A minibinder against a clostridial phosphotyrosine phosphatase domain

A phenylalanine on a loop was the most distinctive residue of this site, offering a flat, oily ring beside a helical patch of leucines, a proline and a few polar side chains. The target was a phosphotyrosine protein phosphatase I domain-containing protein from Clostridia, and the binder was a 94-residue miniprotein.

Target sequence: MKRILFVCTGNTCRSSMAEALLRHLLDKEGLAGKFAISSAGTSAYPGMPASHNAVQALCDAGIDLSRHYSSCVDNASIDSADLILTMTASHKLHLLQLRPDAAFKTYTLTEYCEAAGKADIYDPFGGDLDIYINCRDEISKYIELLVKKLKEEGED

Starting binder sequence: GKKRFVVALRHKDDPQNIIVIELEEDDNGKYNAIAIYRTPGDVSLEEIERFARSVNIEGIDEMTEEEMLEKVKASEGYSLFSNYEVEVFREPPR

Predicted complex (target, then binder):
């Protein structure tokens, strides 16, 4: 069982969508039993639901995010993760400020996927539904690359 | 896989001021900085890179983290970090 933790600021938009998108795709690929997916925020208020637009954006993709509740990054969540994937470079720096020993397992999502760009995942906060849908689609592209990479690593 | 270790430098008076250097073993057994993460601070990126290149550690499998720390503190340029506390972390076996 490989434990993957997605991290953004509030854990109500980007990291919650990434968690749900990865979990959904792994289930479709028959890999759900091999991975435990979670998410947290660097400055989250614990127990907050995902933002309305994030829930709607995933609903439009057939994924139910309505049961998500935010968590804050802490030592227990860092210790339990085998891989930590942050939405931005700033989130990665925040994690390393808290736990520099986590550097070995902490990457931005785009960095880990080794995509052409190393750009941060755009923050949809304060945007309308279309902005959240664009964010969802960007994350989905990297989630597809991530699953490909995870399959290759499992073959070793 | 290639072995890695981390040097973390945290400013004594500002715990949010951190420098994290990730080093990875090359094919010759020499460790090279593959990533540097930092807040803005007193020490320039060029100075951090120079310090990282001077770290002379080989055979980390047979060293404790304390022994690695002493090697780091003996490196050229370490005096630039007199206002920092340093820690060294070896990549866990998992």

All structures and binding changes described here were computed, and none was confirmed by measurement.

That phenylalanine was the target's F104. The binder approached it with a sheet, surrounding the ring with R4, V6, F89, E91 and P92. Alongside, binder A8, I18, V20 and Y37 covered the helical patch, which included target L96, Q97 and P100. Each mutant below was made from the baseline, the best design up to that point, and compared with it. Edited positions always belong to the binder.

The first mutant combined F to M at position 89 with R to S at position 90. On the binder's fourth strand, F89 had rested against target P100, D101 and F104, while R90 only grazed F104. Computationally, this mutant bound less favorably than the baseline. M89 no longer reached F104, and binder V20 lost target L96. A flexible chain may have filled the space less well than a ring.

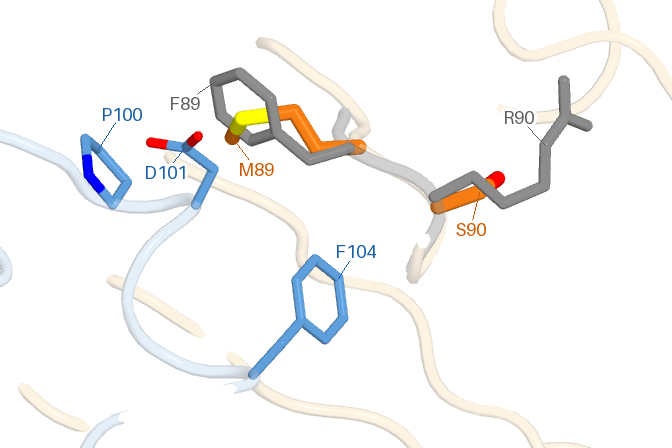
F to M at 89 and R to S at 90 near target P100, D101 and F104, with old side chains gray, new ones orange and target residues blue. Each close-up shows one of several predicted models, with close polar atoms joined by dashes; the text counts only contacts that most of the models share.

Next came Y to F at position 37, R to A at position 38 and F to Y at position 89. On the third strand, Y37 had hydrogen-bonded to target K92 and lain against K92 and L96, R38 had brushed target L93, and F89 sat as before. These edits produced weaker predicted binding. Both new rings kept their packing, and binder T39 gained a hydrogen bond to target Q97. F37 lost the bond to K92, but that cost could not be separated from the other edits.

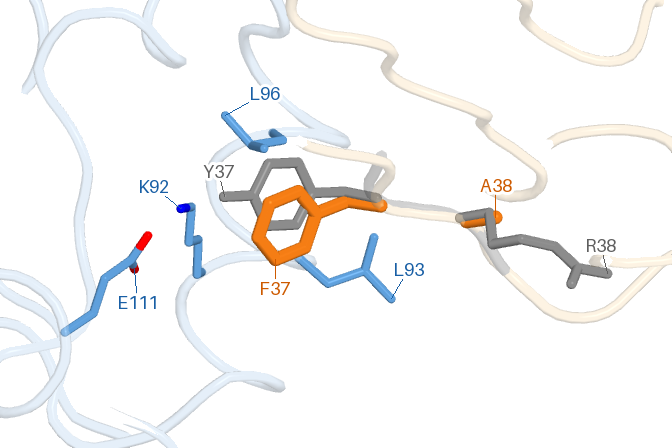
Y to F at 37 and R to A at 38, with target K92, L93 and L96.

Another mutant carried R to Q at position 10, F to Y at position 89 and R to K at position 90. R10, on the first strand, had hydrogen-bonded to the backbone of target Q97, while the other two lay by F104. The predicted effect on binding was strongly negative. No reliable bound arrangement emerged. Glutamine, shorter and uncharged, may have been unable to replace arginine's bond.

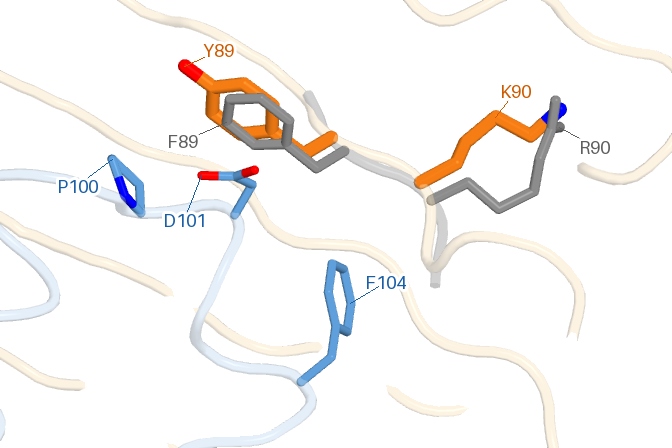
F to Y at 89 and R to K at 90, with target P100, D101 and F104.

F to L at position 5 and R to H at position 38 then accompanied F to M at position 89. F5 had skimmed target F104, R38 had skimmed target L93, and F89 had spanned target P100, D101 and F104. In the computation, this binder compared unfavorably with the baseline. Yet M89 kept those partners, and binder E22 gained a salt bridge to target K92 and packing against A103. The contacts did not explain the decline.

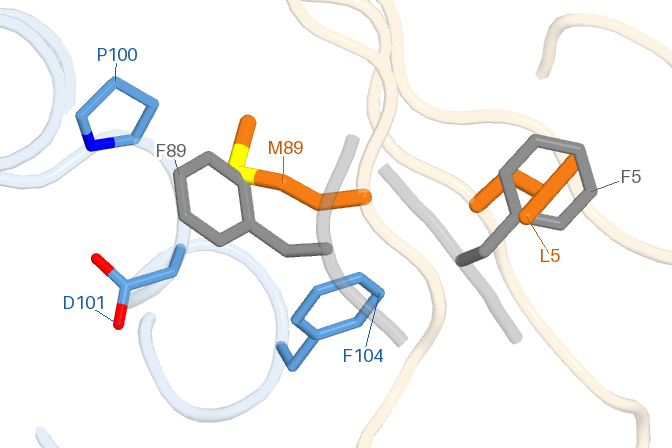
F to M at 89 and F to L at 5, with target P100, D101 and F104.

In the binder's tail, E to R at position 91 was paired with P to E at position 92. Both original residues had leaned on target F104. Predicted binding was essentially unaltered, and the baseline stayed. The binder docked differently, however, with R91 hydrogen-bonding to the backbone of target G47 and E92 finding no lasting partner. A similar outcome thus concealed a different interface.

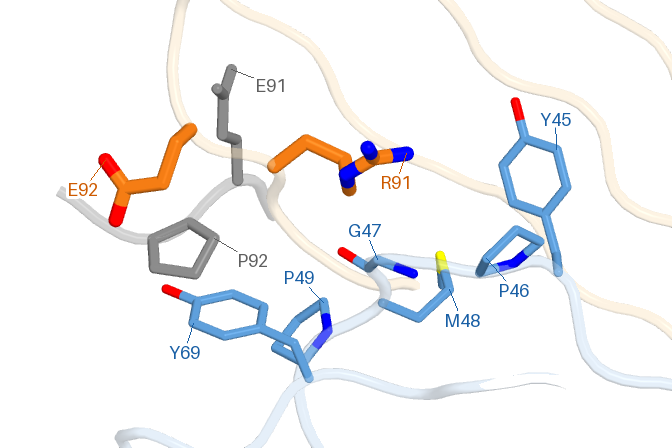
E to R at 91 and P to E at 92 near target G47, with the old binder laid onto the new pose.

The next edits were R to T at position 10 and V to E at position 20. R10 had bonded to target Q97's backbone, and V20, on the second strand, had pressed against target L96. Their effect on modelled binding was sharply negative. The complex could not be placed with confidence. Threonine was probably too short for the bond, and a carboxylate is costly to bury against leucine, so either edit could have been responsible.

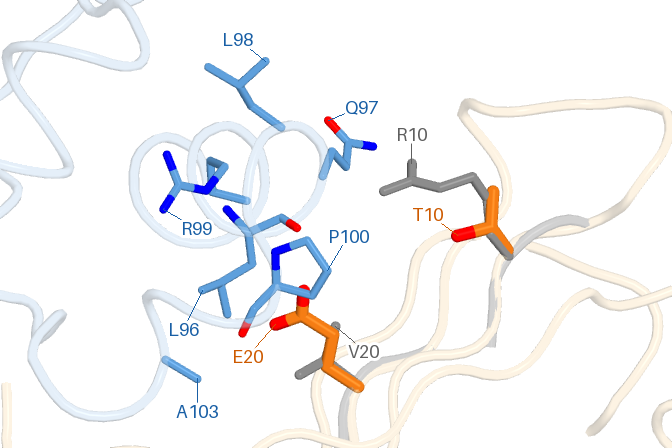
V to E at 20 and R to T at 10 near target L96, Q97 and P100, overlaid on the baseline pose.

A further mutant joined E to L at position 22, Y to D at position 37 and R to Y at position 38. E22, on the second strand, had grazed target A103 and F104, Y37 had covered target K92 and L96, and R38 had brushed L93. Computationally, it bound far less favorably than the baseline. No dependable pose was found. One plausible cause was the replacement of a ring by a small acid beside L96.

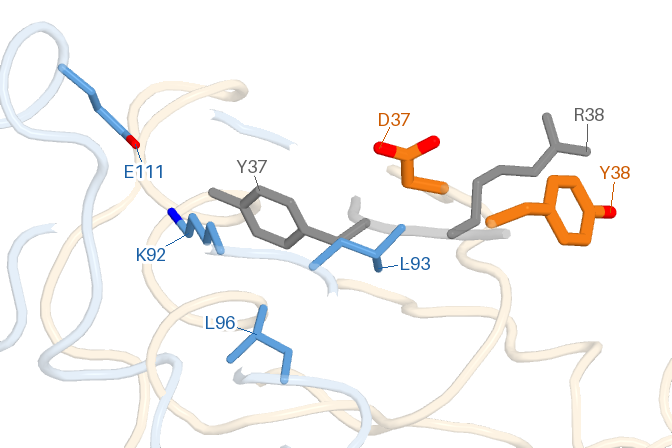
Y to D at 37 and R to Y at 38 near target K92, L93 and L96, overlaid on the baseline pose.

R to L at position 4 came with Q to S at position 16 and E to V at position 22. R4 had lain on target F104 and hydrogen-bonded to its backbone and to Y107. Loop residue Q16 had bonded through its backbone to target Q97, and E22 had grazed A103 and F104. The result was weaker predicted binding. S16 kept its bond, but the pose shifted and binder V20 left target L96. L4 still met the ring, though its lack of polar groups may have cost some anchoring.

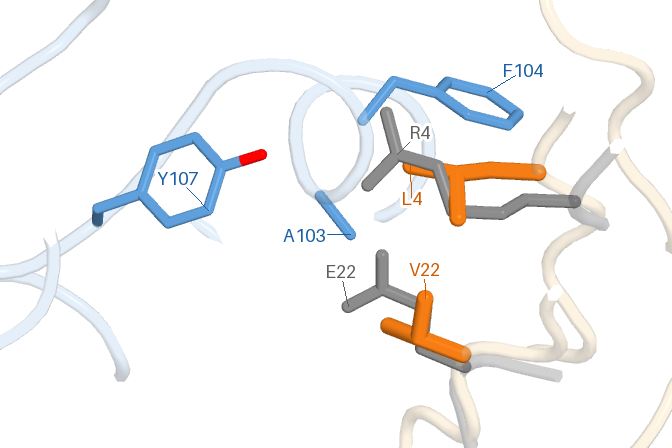
R to L at 4 and E to V at 22, with target A103, F104 and Y107.

V to A at position 6 was then tried with E to V at position 22. V6, on the first strand, had nestled against target F104, which E22 only skimmed. The computed effect on binding was negative. The binder adopted another pose, with A6 making no stable contact and V22 brushing target F125. Trimming the valine may have removed support for F104's ring.

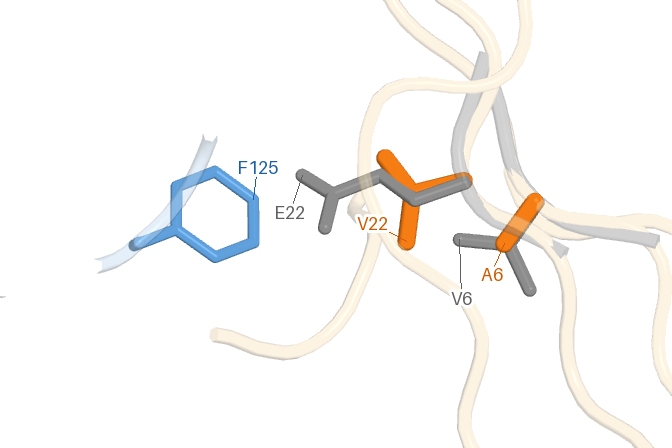
V to A at 6 and E to V at 22 near target F125, with the old binder laid onto the new pose.

The following mutant had E to N at position 22, R to L at position 38 and F to W at position 89. E22 and R38 had made glancing contacts, whereas F89 had bridged target P100, D101 and F104. This binder was predicted to bind much less favorably than the baseline. N22 gained a hydrogen bond to target A103's backbone, but W89 retained only D101. Binder V20 also lost target L96, and Y37 lost its bond to target K92. Tryptophan was perhaps too bulky for the sheet to lie flush.

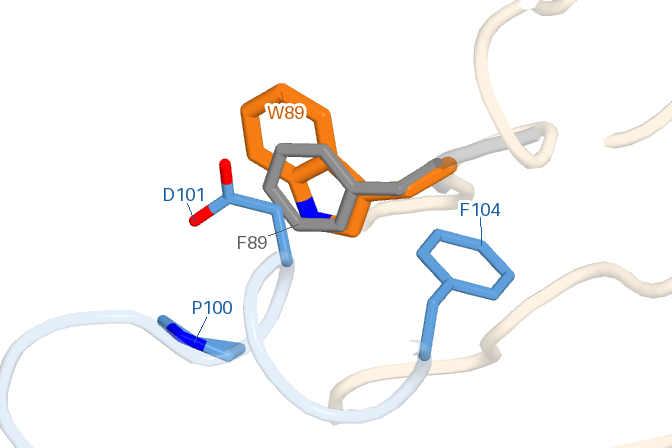
F to W at 89, with target P100, D101 and F104.

F to Y at position 5 was combined with R to M at position 38. The original residues had only brushed target F104 and L93, respectively. These edits left predicted binding about unchanged and were not kept. The replacements remained just as peripheral, which probably explained the tolerance.

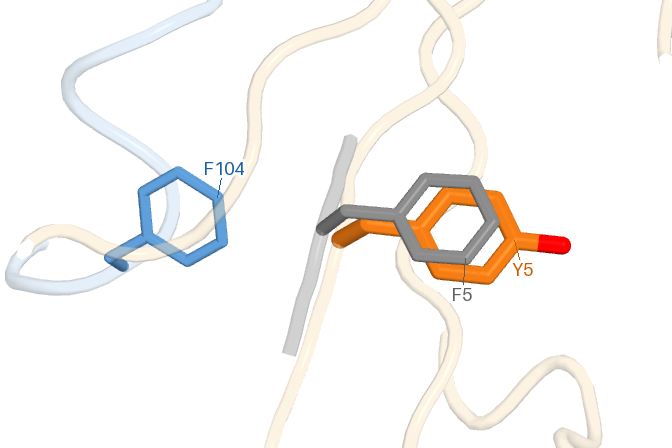
F to Y at 5, with target F104.

Then came Q to L at position 16, E to Q at position 22 and Y to T at position 37. Q16 had bonded through its backbone to target Q97, E22 had grazed A103 and F104, and Y37 had engaged target K92 and L96. The predicted effect on binding was positive, and all three edits entered the baseline. L16 kept the backbone bond and added packing against Q97. Q22 hydrogen-bonded to A103's backbone and rested on F104, while T37 gave up K92 and settled against L93 and L96. An amide can donate a hydrogen bond where a carboxylate cannot, and threonine's methyl group suits leucines. Each edit may have helped, but none was tested alone.

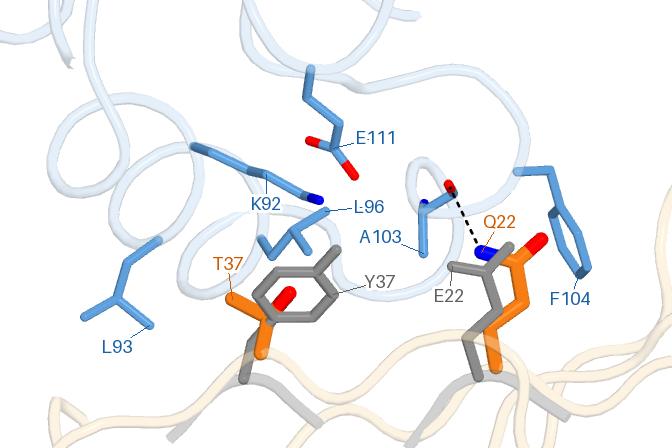
Y to T at 37 and E to Q at 22, with target K92, L93, L96, A103 and F104.

On this baseline, a mutant introduced R to M at position 4, T to K at position 39 and P to V at position 92. R4 had held target F104 by both backbone and ring, T39 had skimmed target L93 and Q97, and binder P92 had touched F104. Computationally, it bound less well than the baseline. M4 kept only the packing, V92 fell away and K39 stayed marginal, although binder Q22 gained contact with target A103. A looser hold around F104 was a possible reason.

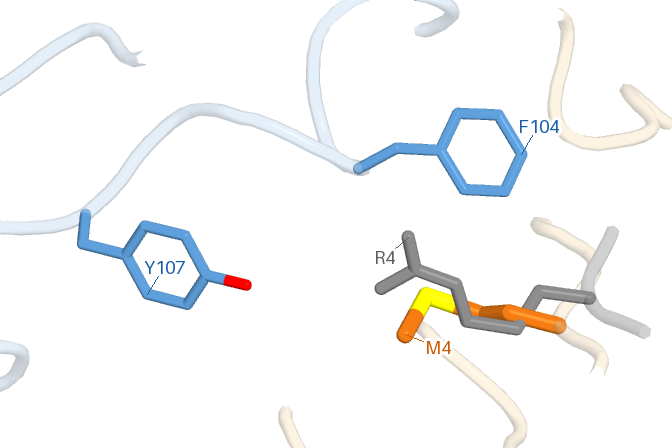
R to M at 4, with target F104 and Y107.

Q to V at position 22 was next paired with T to D at position 37. Q22 had engaged target A103 and F104, and T37 had sat on target L93 and L96. The pair produced much weaker predicted binding. D37 formed a salt bridge with target K92, but the pose shifted. V22 made no hydrogen bond, binder R4 lost its bond to F104, and binder I18 left target P100. The salt bridge apparently could not offset those losses and a charge beside L96.

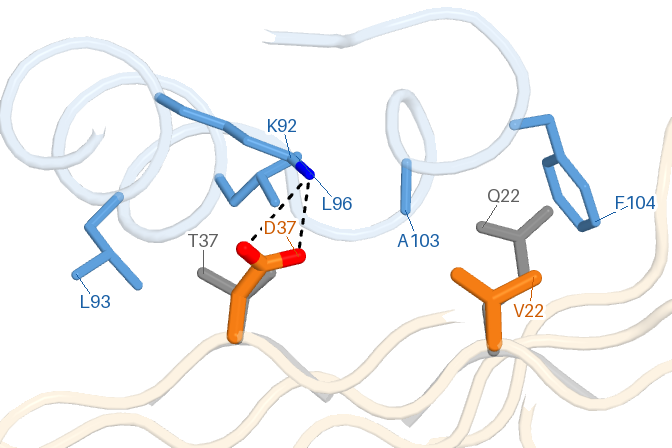
T to D at 37 and Q to V at 22, with target K92, L93, L96, A103 and F104.

Another combination was L to E at position 16, Q to M at position 22 and T to E at position 37. These residues had contacted target Q97, the A103 and F104 pair, and the two leucines, respectively. The modelled effect on binding was strongly negative. No convincing complex was obtained. Acids had replaced residues used for packing and the amide was gone, any of which may have contributed.

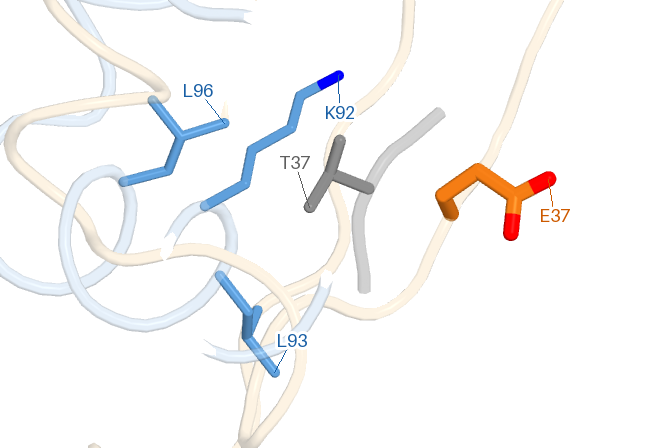
T to E at 37 near target K92, L93 and L96, overlaid on the baseline pose.

R to Q at position 4, F to L at position 5 and Q to H at position 22 followed. R4 and Q22 had bonded to the target backbone at F104 and A103, while F5 had grazed F104. In the computation, this binder fared far worse than the baseline. Q4 bonded to target Y107 instead, L5 lost contact, and binder V6 picked up target A103. H22 bonded to target K92 and T106's backbone and lay against Y107. These new contacts seemed a poor exchange for the original hold on the loop.

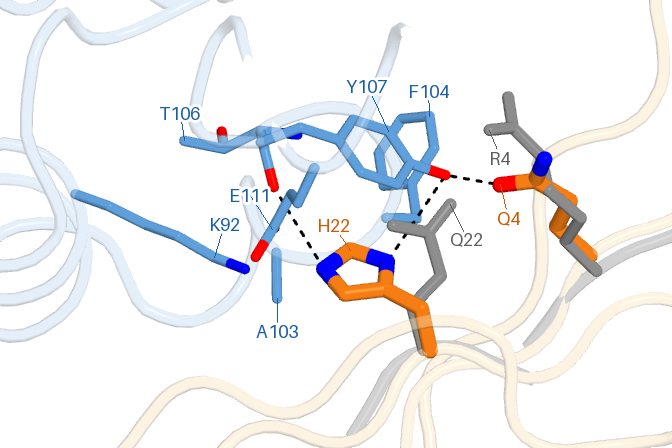
Q to H at 22 and R to Q at 4 near target K92, F104, T106 and Y107, with the old binder laid onto the new pose.

The next mutant carried F to L at position 5, R to Y at position 90 and E to I at position 91. F5 and R90 had skimmed target F104, and E91 had rested on it. Predicted binding was roughly unaltered, so the baseline stood. Y90 made no lasting contact, I91 only brushed the target, binder P92 left F104, and R4 lost its bond there. Meanwhile binder I34 reached F104 and Q22 packed against target A103, perhaps compensating.

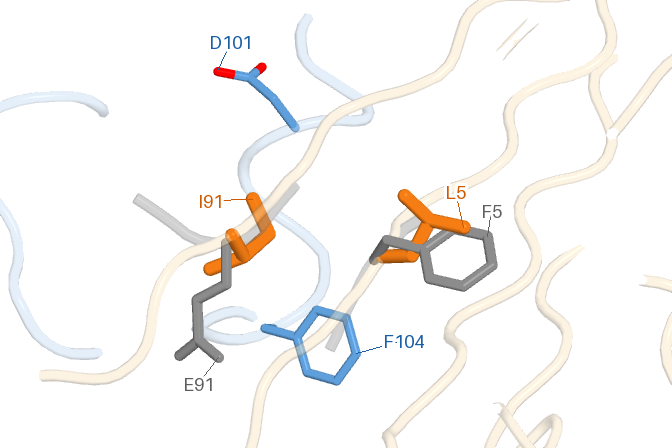
E to I at 91 and F to L at 5, with target D101 and F104.

R to Y at position 38 was then combined with R to K at position 90. The arginines had only grazed target L93 and F104, respectively. The predicted effect on binding was positive, and both edits joined the baseline. Y38 and K90 remained equally marginal, so the contacts did not account for the gain. Each had appeared earlier in a mutant that fared far worse, a reminder that an edit cannot be judged by its group's outcome.

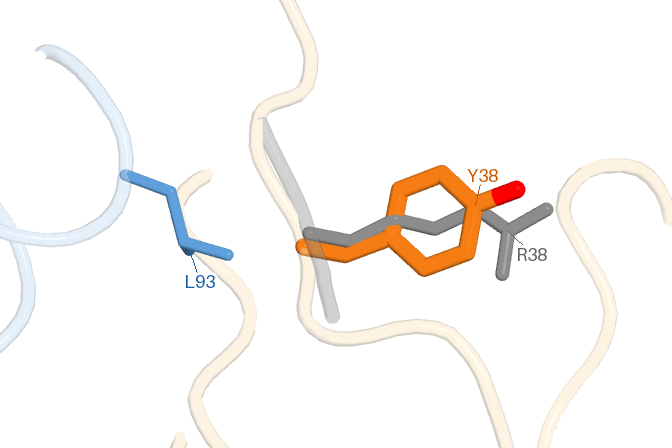
R to Y at 38, with target L93.

That mutant was the best overall, carrying L16, Q22, T37, Y38 and K90. It was predicted to bind far better than the starting design, with a confidently modelled interface.

Final binder sequence: GKKRFVVALRHKDDPLNIIVIQLEEDDNGKYNAIAITYTPGDVSLEEIERFARSVNIEGIDEMTEEEMLEKVKASEGYSLFSNYEVEVFKEPPR

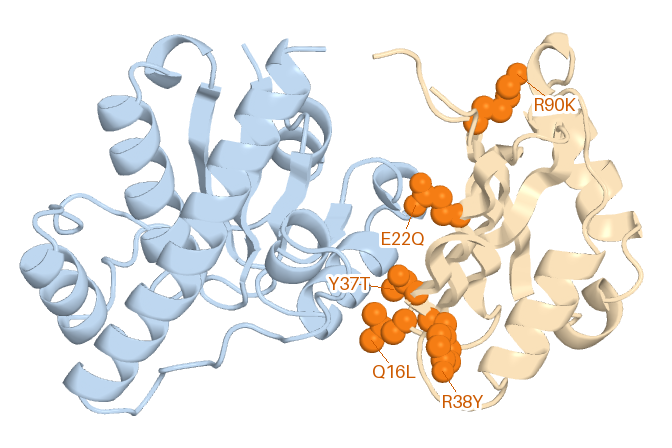
The whole final complex, with the target pale blue, the binder pale orange and side chains that differ from the start as orange spheres.

Taken together, the predictions favored surrounding target F104 while covering the neighboring helical patch with mostly nonpolar side chains. Binder V6 and F89 supported the ring, with F89 also spanning target P100 and D101, and binder E91 and P92 added contacts that seemed more dispensable. Binder A8, I18, V20 and a compact, uncharged T37 covered target L93, L96 and P100, while L16 packed against Q97. The favored polar contacts were long side chains reaching the target backbone: binder R4 to F104, R10 to Q97 and Q22 to A103.

The predictions disfavored mutants with acids at binder positions 20 or 37, a smaller residue at 6, or replacements for R4, R10, Q22 or F89. A bond to target K92 was neither required nor sufficient. Because every mutant combined edits, these preferences remained inferences about individual positions.